Nanobody variants against a plant glutaredoxin domain

The surface this nanobody covers is a patch of helices, strands and connecting loops on a glutaredoxin domain-containing protein from land plants (Embryophyta). All structures and changes in binding described here come from computation, with nothing measured at the bench.

Target sequence: MEDSLGEEQRMAQAMQEIEKLVQENAVVVFSQSRCCMCHVVKRLFCNLGVGPTVHELDERKEGVDMEKALLRLNNTVVLPTVFVGGKLVGGVDAVMAAHVSGNLVPRLKEAGALWL

Starting nanobody: EVQLVESGGGLVKPGGSLRLSCAASGFTFSSHAMAWFRQAPGKEREFVSKIYSKGQYQYADSVKGRFTISRDNAKNSLYLQMNSLRAEDTAVYYCARPIVYRPPEDDIWGQGTLVTVSS

Computed backbone of the complex, before any changes:
Amino acid sequence: MEDSLGEEQRMAQAMQEIEKLVQENAVVVFSQSRCCMCHVVKRLFCNLGVGPTVHELDERKEGVDMEKALLRLNNTVVLPTVFVGGKLVGGVDAVMAAHVSGNLVPRLKEAGALWL
Amino acid sequence: EVQLVESGGGLVKPGGSLRLSCAASGFTFSSHAMAWFRQAPGKEREFVSKIYSKGQYQYADSVKGRFTISRDNAKNSLYLQMNSLRAEDTAVYYCARPIVYRPPEDDIWGQGTLVTVSS
């Protein structure tokens, strides 16, 4: 009972931190340092000429709670989780689908991540 | 209750300048990205400019080089300096607080301030 209430408070704090971080910069990626798919996403943005802001959750003490919060928002794969312009894009599959369909670059321009 | 109140609109001749203000209350202003949109008669609302909480910013191509977005976190205020105004800039200008995870139509909007650019 008290553990459930304490976990709810930690979840609320994690959600607030995510909300703060995604509003700091145009492209925000939540990642882990050992994740191969996270490196694929980072490389994609770099190849597009975009410098994403990356938060390595395995390097943060609140990282476990933030992963749980991201799972709640994403409903599926937790990492990587990508936000563009403060709006959720999703994980690797969603980012790649947006790129292949020609929808990613316009979203990056709308967010101010590309200057063309 | 979250409130956004725009001011500073008016009538100005082409080539002139106006400074729009947006007073924000009811939330921690310094932690949020803020935006300006505009809506001309008979047109859909269009993006003008956005400023992130760490100071990164973005402008629509149509206003780039002429408009400057800024914020003053001590005064809970968002600004839009509009220079070299053109007739096509005539619109109602809205201050907006984007809602994370939601599409733009779900953002929190002010009531708007009218800018008219006419000879």

Residues are numbered sequentially along each chain, without an antibody numbering scheme. Every swap is in one of the nanobody's binding loops, CDR1, CDR2 or CDR3. Each variant is compared with its parent, the best design up to that point.

What does Tyr101→Phe do in CDR3? The starting nanobody cannot be placed reliably on the target, so the tyrosine's contacts are unknown.

Prediction: This variant is expected to be a stronger binder and becomes the parent. Phe101 settles against target Glu19, Leu73 and Phe83. The swap removes only a hydroxyl, so this largely nonpolar patch probably prefers a ring without a polar tip.

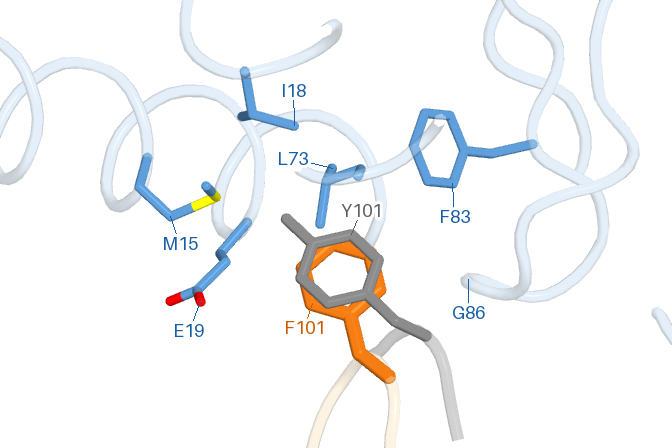
Tyr101→Phe, with the old side chain in gray, the new one in orange, and target Met15, Ile18, Glu19, Leu73, Phe83 and Gly86 in blue. Here and below, any dashes link polar atoms that lie close in one sampled model; the text counts only contacts that most of the models share.

How does Tyr52→Met/Ile99→Asp compare? In CDR2, Tyr52 lies against target Gln23, Glu24, Asn25, Ala26, Gly85 and Ala111, and hydrogen-bonds to the Ala111 backbone. In CDR3, Ile99 only grazes target Lys87.

Prediction: Predicted affinity is lower, and the parent stays. The variant has no dependable placement. Losing the tyrosine's broad contact is a plausible cause, but the paired swaps cannot be judged separately.

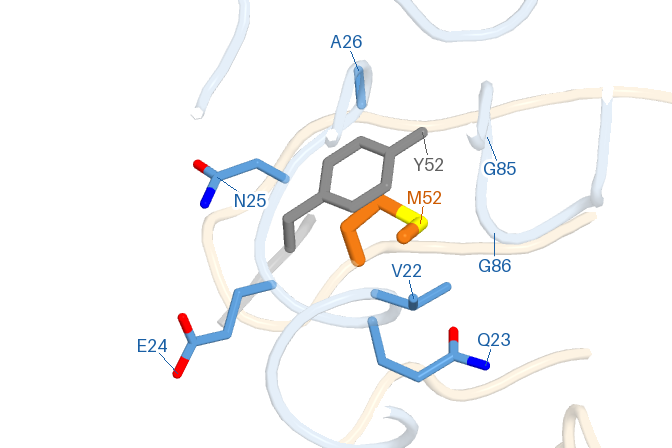
Tyr52→Met beside target Val22 through Ala26, Gly85 and Gly86.

What about Tyr52→His alone? It changes the ring that rests along target Gln23 through Ala26 and bonds to the Ala111 backbone.

Prediction: Predicted binding is much weaker, and the binding position becomes uncertain. Histidine is aromatic but smaller and more polar, so it probably cannot cover the same surface.

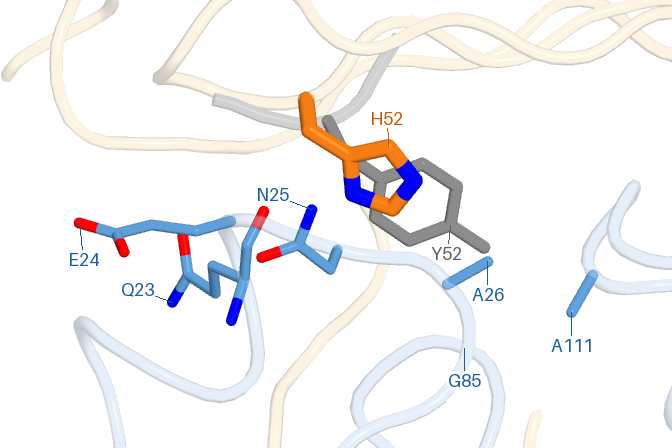
Tyr52→His with target Gln23 through Ala26, Gly85 and Ala111.

What follows from Gln56→Ser/Tyr57→Ile in CDR2? Gln56 touches target Asn25 and Ala26, hydrogen-bonding to the former and to the backbone of the latter. Tyr57 just brushes target Gly112 and Trp115.

Prediction: The pair is expected to hurt greatly, and no reliable complex emerges. Serine may be too short to make glutamine's bonds, though the change at position 57 could also matter.

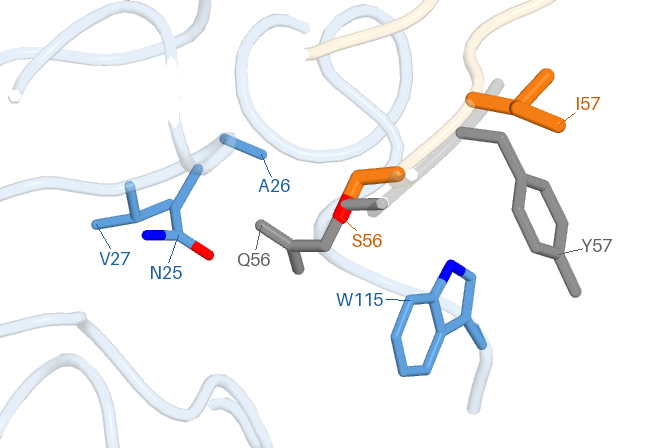
Gln56→Ser/Tyr57→Ile near target Asn25, Ala26, Val27 and Trp115.

How does Gln58→Val fare? This CDR2 glutamine meets target Glu110, Ala111 and Gly112, with a hydrogen bond to the Glu110 backbone.

Prediction: The swap is expected to enhance affinity and is carried forward. Val58 gives up target Glu110 but stays against Ala111 and Gly112. A compact nonpolar side chain may suit these small residues at the end of a helix well enough to outweigh the lost bond.

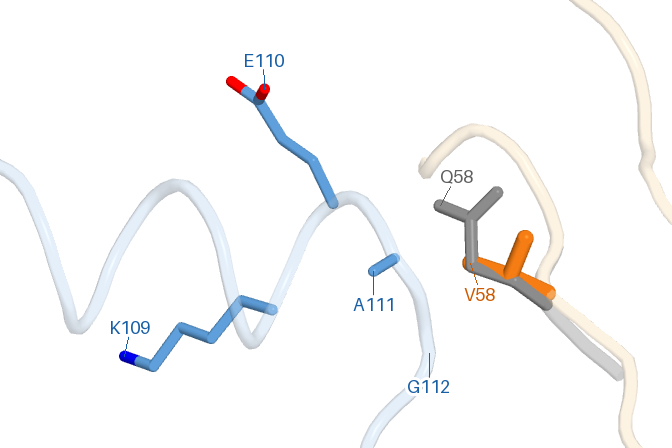
Gln58→Val beside target Lys109, Glu110, Ala111 and Gly112.

What happens with Gln56→Met/Val100→Arg? Gln56 contacts target Asn25 and Ala26 and bonds to the Ala26 backbone, while Val100 in CDR3 leans on target Val22 and Gln23.

Prediction: This variant is expected to be a much weaker binder, and its contacts cannot be assigned. Methionine lacks glutamine's hydrogen-bonding amide, and arginine brings bulk and charge to a spot held by a small nonpolar group. Either could be responsible.

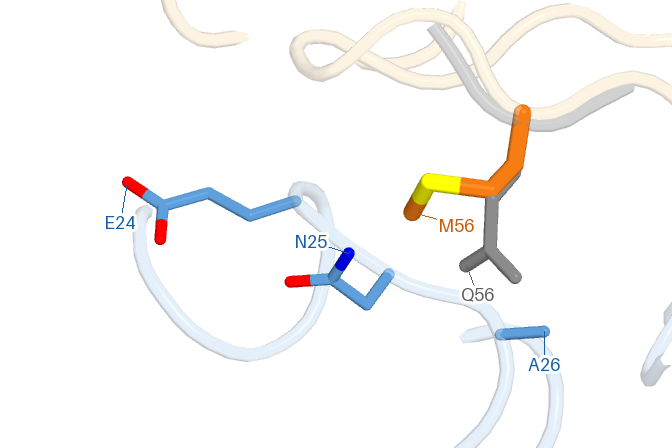
Gln56→Met, with the variant overlaid on the earlier design's pose, near target Glu24, Asn25 and Ala26.

What is the effect of His32→Asn/Ile99→Ser? His32 in CDR1 makes only glancing contact with target Gln23, as Ile99 does with target Lys87.

Prediction: Predicted affinity is much higher, and both swaps join Phe101 and Val58 in the parent. Asn32 rests against target Gln23, and Ser99 hydrogen-bonds to target Lys87 through both backbone and side chain. Binder Gln56 loses contact with target Asn25. The smaller polar residues may fit their polar partners more closely, but neither can take the credit alone.

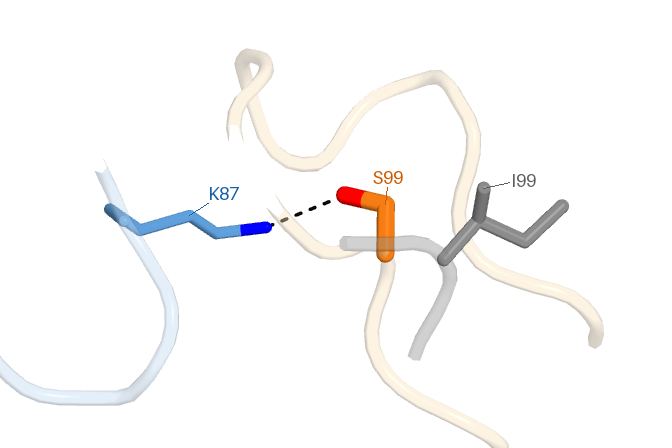
Ile99→Ser next to target Lys87.

Where does Tyr52→Thr/Phe101→Met lead? Tyr52 now covers target Gln23 through Ala26 and Gly85 and bonds to the Ala111 backbone. Phe101 sits among target Met15, Ile18, Glu19, Leu73 and Phe83, its backbone bonded to that of Gly86.

Prediction: The swaps are expected to reduce affinity sharply, leaving no trustworthy placement. Removing both aromatic rings probably costs much of the packing, although the share due to each is unclear.

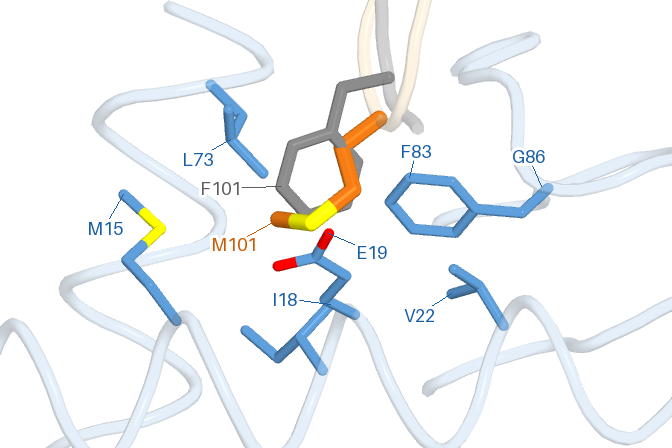
Phe101→Met among target Met15, Ile18, Glu19, Val22, Leu73, Phe83 and Gly86.

How does Lys50→His/Tyr52→Val compare? Lys50 in CDR2 hydrogen-bonds to the backbone of target Gly85, a loop residue that binder Tyr52 also touches.

Prediction: Predicted binding is far weaker, with the interface left unresolved. Histidine may lack lysine's reach, and valine offers much less surface than tyrosine. The variant does not tell these effects apart.

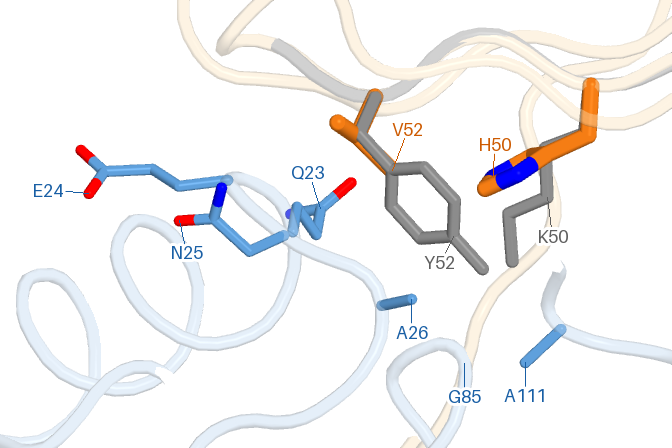
Lys50→His/Tyr52→Val, overlaid on the earlier design's pose, with target Gln23 through Ala26, Gly85 and Ala111.

What does Tyr52→Phe/Ser99→Gly do? Each swap removes a hydroxyl: Tyr52 bonds to the backbone of target Ala111, and the Ser99 side chain bonds to target Lys87.

Prediction: The pair is expected to hurt. Phe52 keeps the ring's packing but loses the bond to target Ala111, and Gly99 holds target Lys87 only through its backbone. Binder Asn32 gains a hydrogen bond to target Gln23, and binder Gln56 again touches target Asn25, but these gains apparently do not cover the losses.

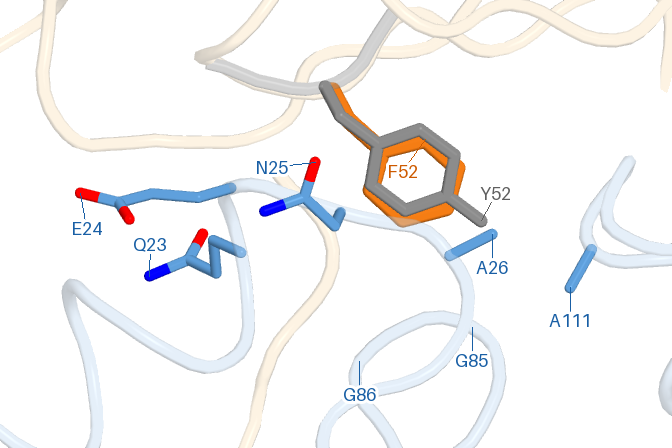
Tyr52→Phe with target Gln23 through Ala26, Gly85, Gly86 and Ala111.

What about Phe101→Leu? It replaces the ring lying among target Met15, Ile18, Glu19, Leu73 and Phe83 with a branched nonpolar side chain.

Prediction: Predicted affinity is about the same, and the parent keeps Phe101. Leu101 trades target Ile18 for Val22, retains the other contacts, and adds a bond between its backbone and that of target Leu88. This suggests the patch needs hydrophobic bulk more than aromaticity.

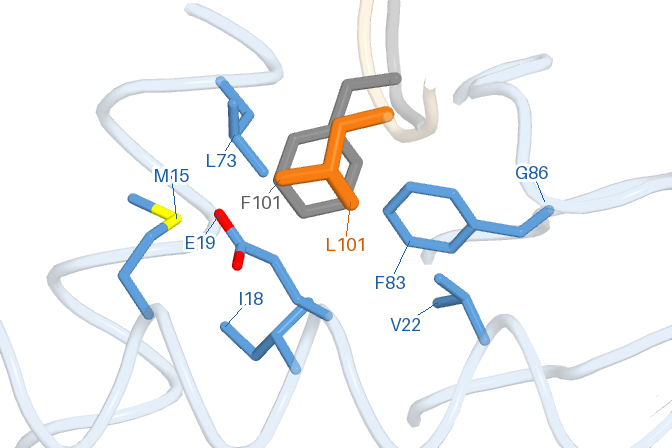
Phe101→Leu among target Met15, Ile18, Glu19, Val22, Leu73, Phe83 and Gly86.

How does Tyr52→Thr fare by itself? The tyrosine spans target Gln23 through Ala26, Gly85 and the Ala111 backbone.

Prediction: This variant is expected to be a far weaker binder, even with binder Phe101 in place. It cannot be positioned reliably. Threonine has a hydroxyl too, but is probably too short to deliver it to the same place or fill the ring's space.

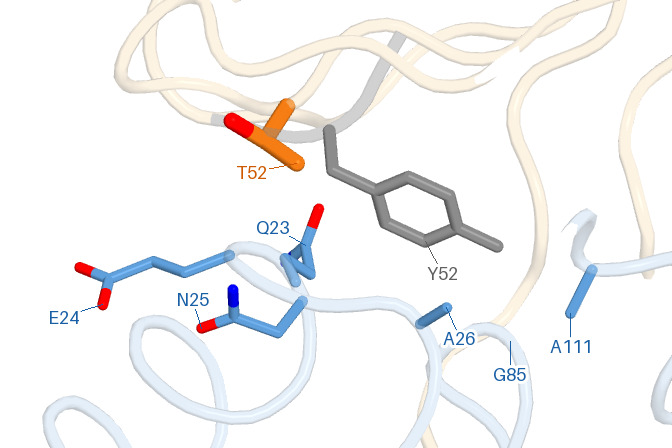
Tyr52→Thr beside target Gln23 through Ala26, Gly85 and Ala111.

What follows from Ser99→Glu? The serine bonds to target Lys87 with both its side chain and its backbone.

Prediction: Predicted binding is essentially unchanged, so Ser99 stays. Glu99 keeps only the backbone bond and puts its negative charge near that of target Glu19. Binder Gln56 gains contact with target Asn25, while binder Phe101 loses target Met15. The tolerance suggests that serine's side-chain bond is dispensable.

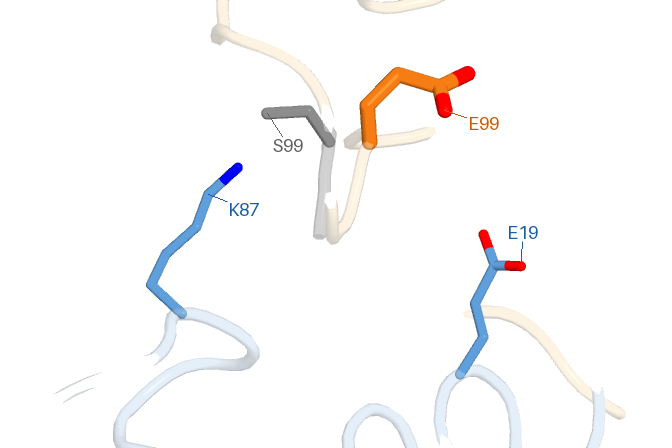
Ser99→Glu with target Glu19 and Lys87.

What does Tyr52→His do in the present parent? Here the tyrosine's contacts with target Gln23 through Ala26, Gly85 and Ala111 are accompanied by those of binder Asn32, Val58 and Ser99.

Prediction: Predicted affinity is again much lower, though this time the contacts can be read. His52 bonds to the target Ala111 backbone and touches Asn25 and Ala26, but loses Gln23, Glu24 and Gly85. Binder Gln56 and Val58 pick up target Asn25 and Glu110, respectively. The hydrogen bond appears insufficient without the wider packing.

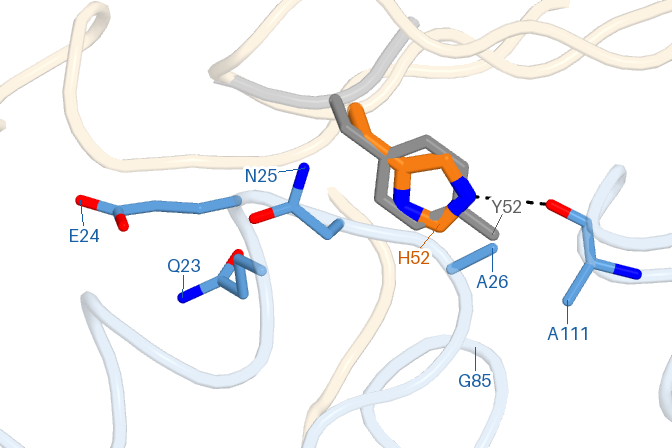
Tyr52→His near target Gln23 through Ala26, Gly85 and Ala111.

What is the effect of Ser53→His? This CDR2 serine hydrogen-bonds to the backbone of target Gln23 through its own backbone and its hydroxyl.

Prediction: The swap is expected to reduce affinity greatly, and no clear binding position remains. With the two backbones so close, there is probably room for a small hydroxyl but not a ring.

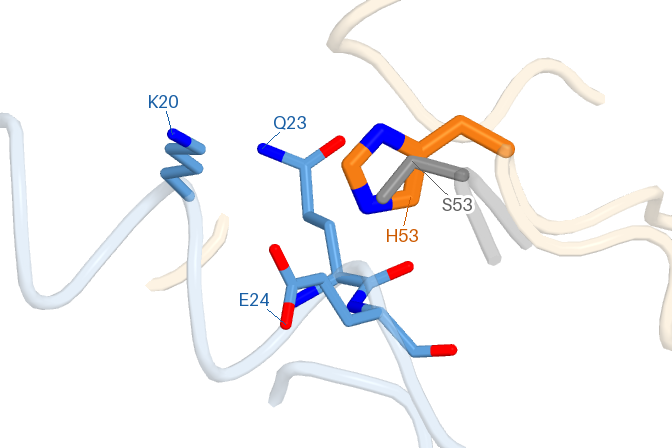
Ser53→His beside target Lys20, Gln23 and Glu24.

How does Tyr52→Phe compare on its own? The tyrosine lays its ring on target Gln23 through Ala26 and Gly85, with its hydroxyl bonded to the Ala111 backbone.

Prediction: Predicted binding is much weaker. Phe52 preserves the packing but not the bond, which suggests the hydroxyl matters. Binder Ser99 also loses its side-chain bond to target Lys87, while binder Gln56 gains target Asn25. The contacts do not clearly explain why the penalty is smaller when Ser99→Gly comes too.

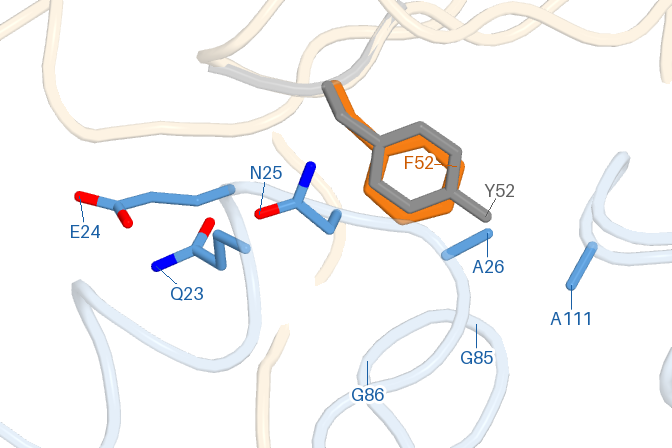
Tyr52→Phe near target Gln23 through Ala26, Gly85, Gly86 and Ala111.

What happens with Ser53→Tyr/Arg102→Ser? Ser53 bonds to the backbone of target Gln23, and Arg102 in CDR3 uses its backbone to bond to target Lys87.

Prediction: The pair is expected to hurt severely, and the modelled complex is too uncertain to interpret. Crowding at position 53 would agree with the histidine result there, although losing the arginine may contribute.

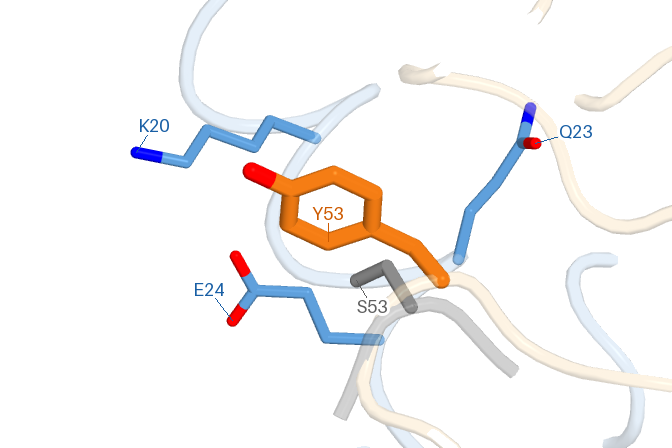
Ser53→Tyr with target Lys20, Gln23 and Glu24.

What about Tyr52→Met alone? A flexible chain replaces the ring that meets target Gln23 through Ala26 and Gly85 and bonds to Ala111.

Prediction: Predicted affinity is far lower. Met52 reaches target Gln23, Asn25 and Gly85 but loses Glu24, Ala26 and the Ala111 bond. Binder Gln56 and Val58 gain target Asn25 and Glu110, respectively, which seems a poor exchange for tyrosine's flat face and hydroxyl.

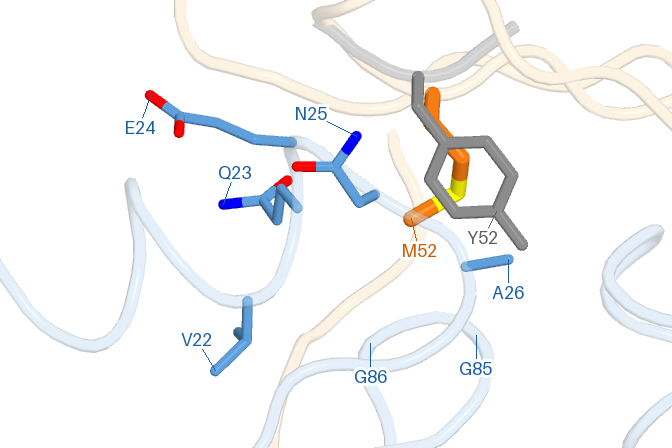
Tyr52→Met near target Val22 through Ala26, Gly85 and Gly86.

How does Ala33→Asn/Phe101→Tyr fare? Ala33 in CDR1 bonds through its backbone to target Gln23. Phe101 contacts target Met15, Ile18, Glu19, Leu73 and Phe83 and shares a backbone bond with Gly86.

Prediction: This variant is expected to be a much weaker binder. Asn33 keeps the backbone bond and adds contact with target Gln23. Tyr101 hydrogen-bonds to target Glu19 but otherwise retains only Leu73, and binder Tyr52 loses target Glu24. The hydroxyl probably draws the ring away from the nonpolar patch, consistent with the first variant, though Asn33 may share the blame.

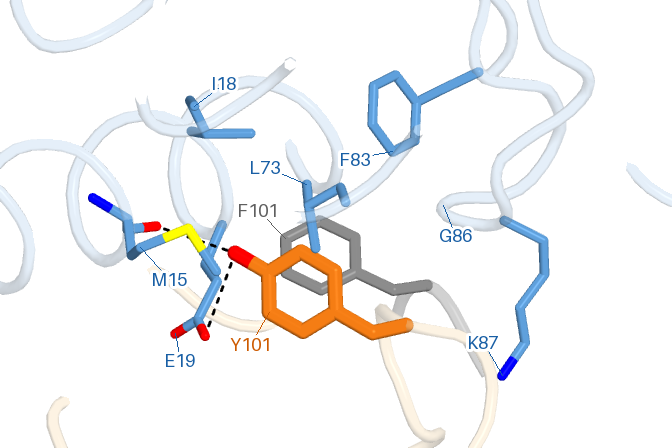
Phe101→Tyr among target Met15, Ile18, Glu19, Leu73, Phe83, Gly86 and Lys87.

The best design overall carries His32→Asn/Gln58→Val/Ile99→Ser/Tyr101→Phe. Its predicted binding is much stronger than that of the starting nanobody, and its interface is modelled with confidence.

Final nanobody: EVQLVESGGGLVKPGGSLRLSCAASGFTFSSNAMAWFRQAPGKEREFVSKIYSKGQYVYADSVKGRFTISRDNAKNSLYLQMNSLRAEDTAVYYCARPSVFRPPEDDIWGQGTLVTVSS

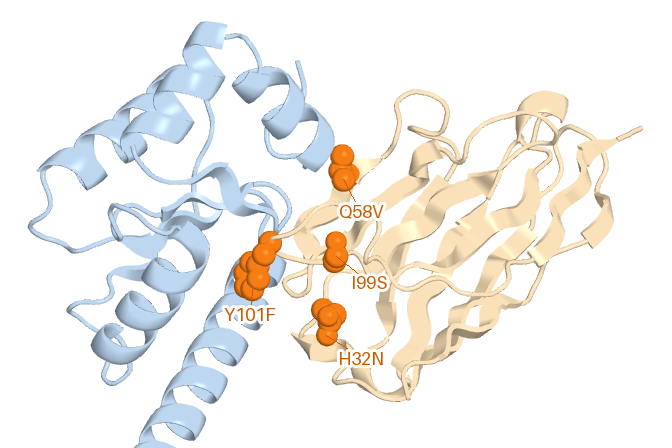
The whole final complex, with the target in pale blue, the binder in pale orange and side chains that differ from the start as orange spheres.

Against this target, the predictions favor a binder anchored at positions 52 and 101. Position 52 calls for tyrosine, whose ring covers target Gln23 through Ala26 and Gly85 while its hydroxyl reaches the Ala111 backbone. No replacement tried does both. Position 101 calls for a nonpolar side chain, phenylalanine or leucine, against target Met15, Leu73 and Phe83.

Around these anchors, the predictions favor a compact valine at binder position 58, facing target Ala111 and Gly112, and a small serine at binder position 53, against the target Gln23 backbone. Binder Asn32 and Ser99 are expected to help as a pair, and position 99 also accepts glutamate, which keeps the backbone bond to target Lys87. Binder Lys50 and Gln56 bond to the backbone of target loops and seem worth keeping, as do binder Val100 and Arg102, though each is changed only alongside another swap. The changes to avoid, on these predictions, are replacing Tyr52, putting a bulky ring at position 53 and adding a hydroxyl to the ring at position 101.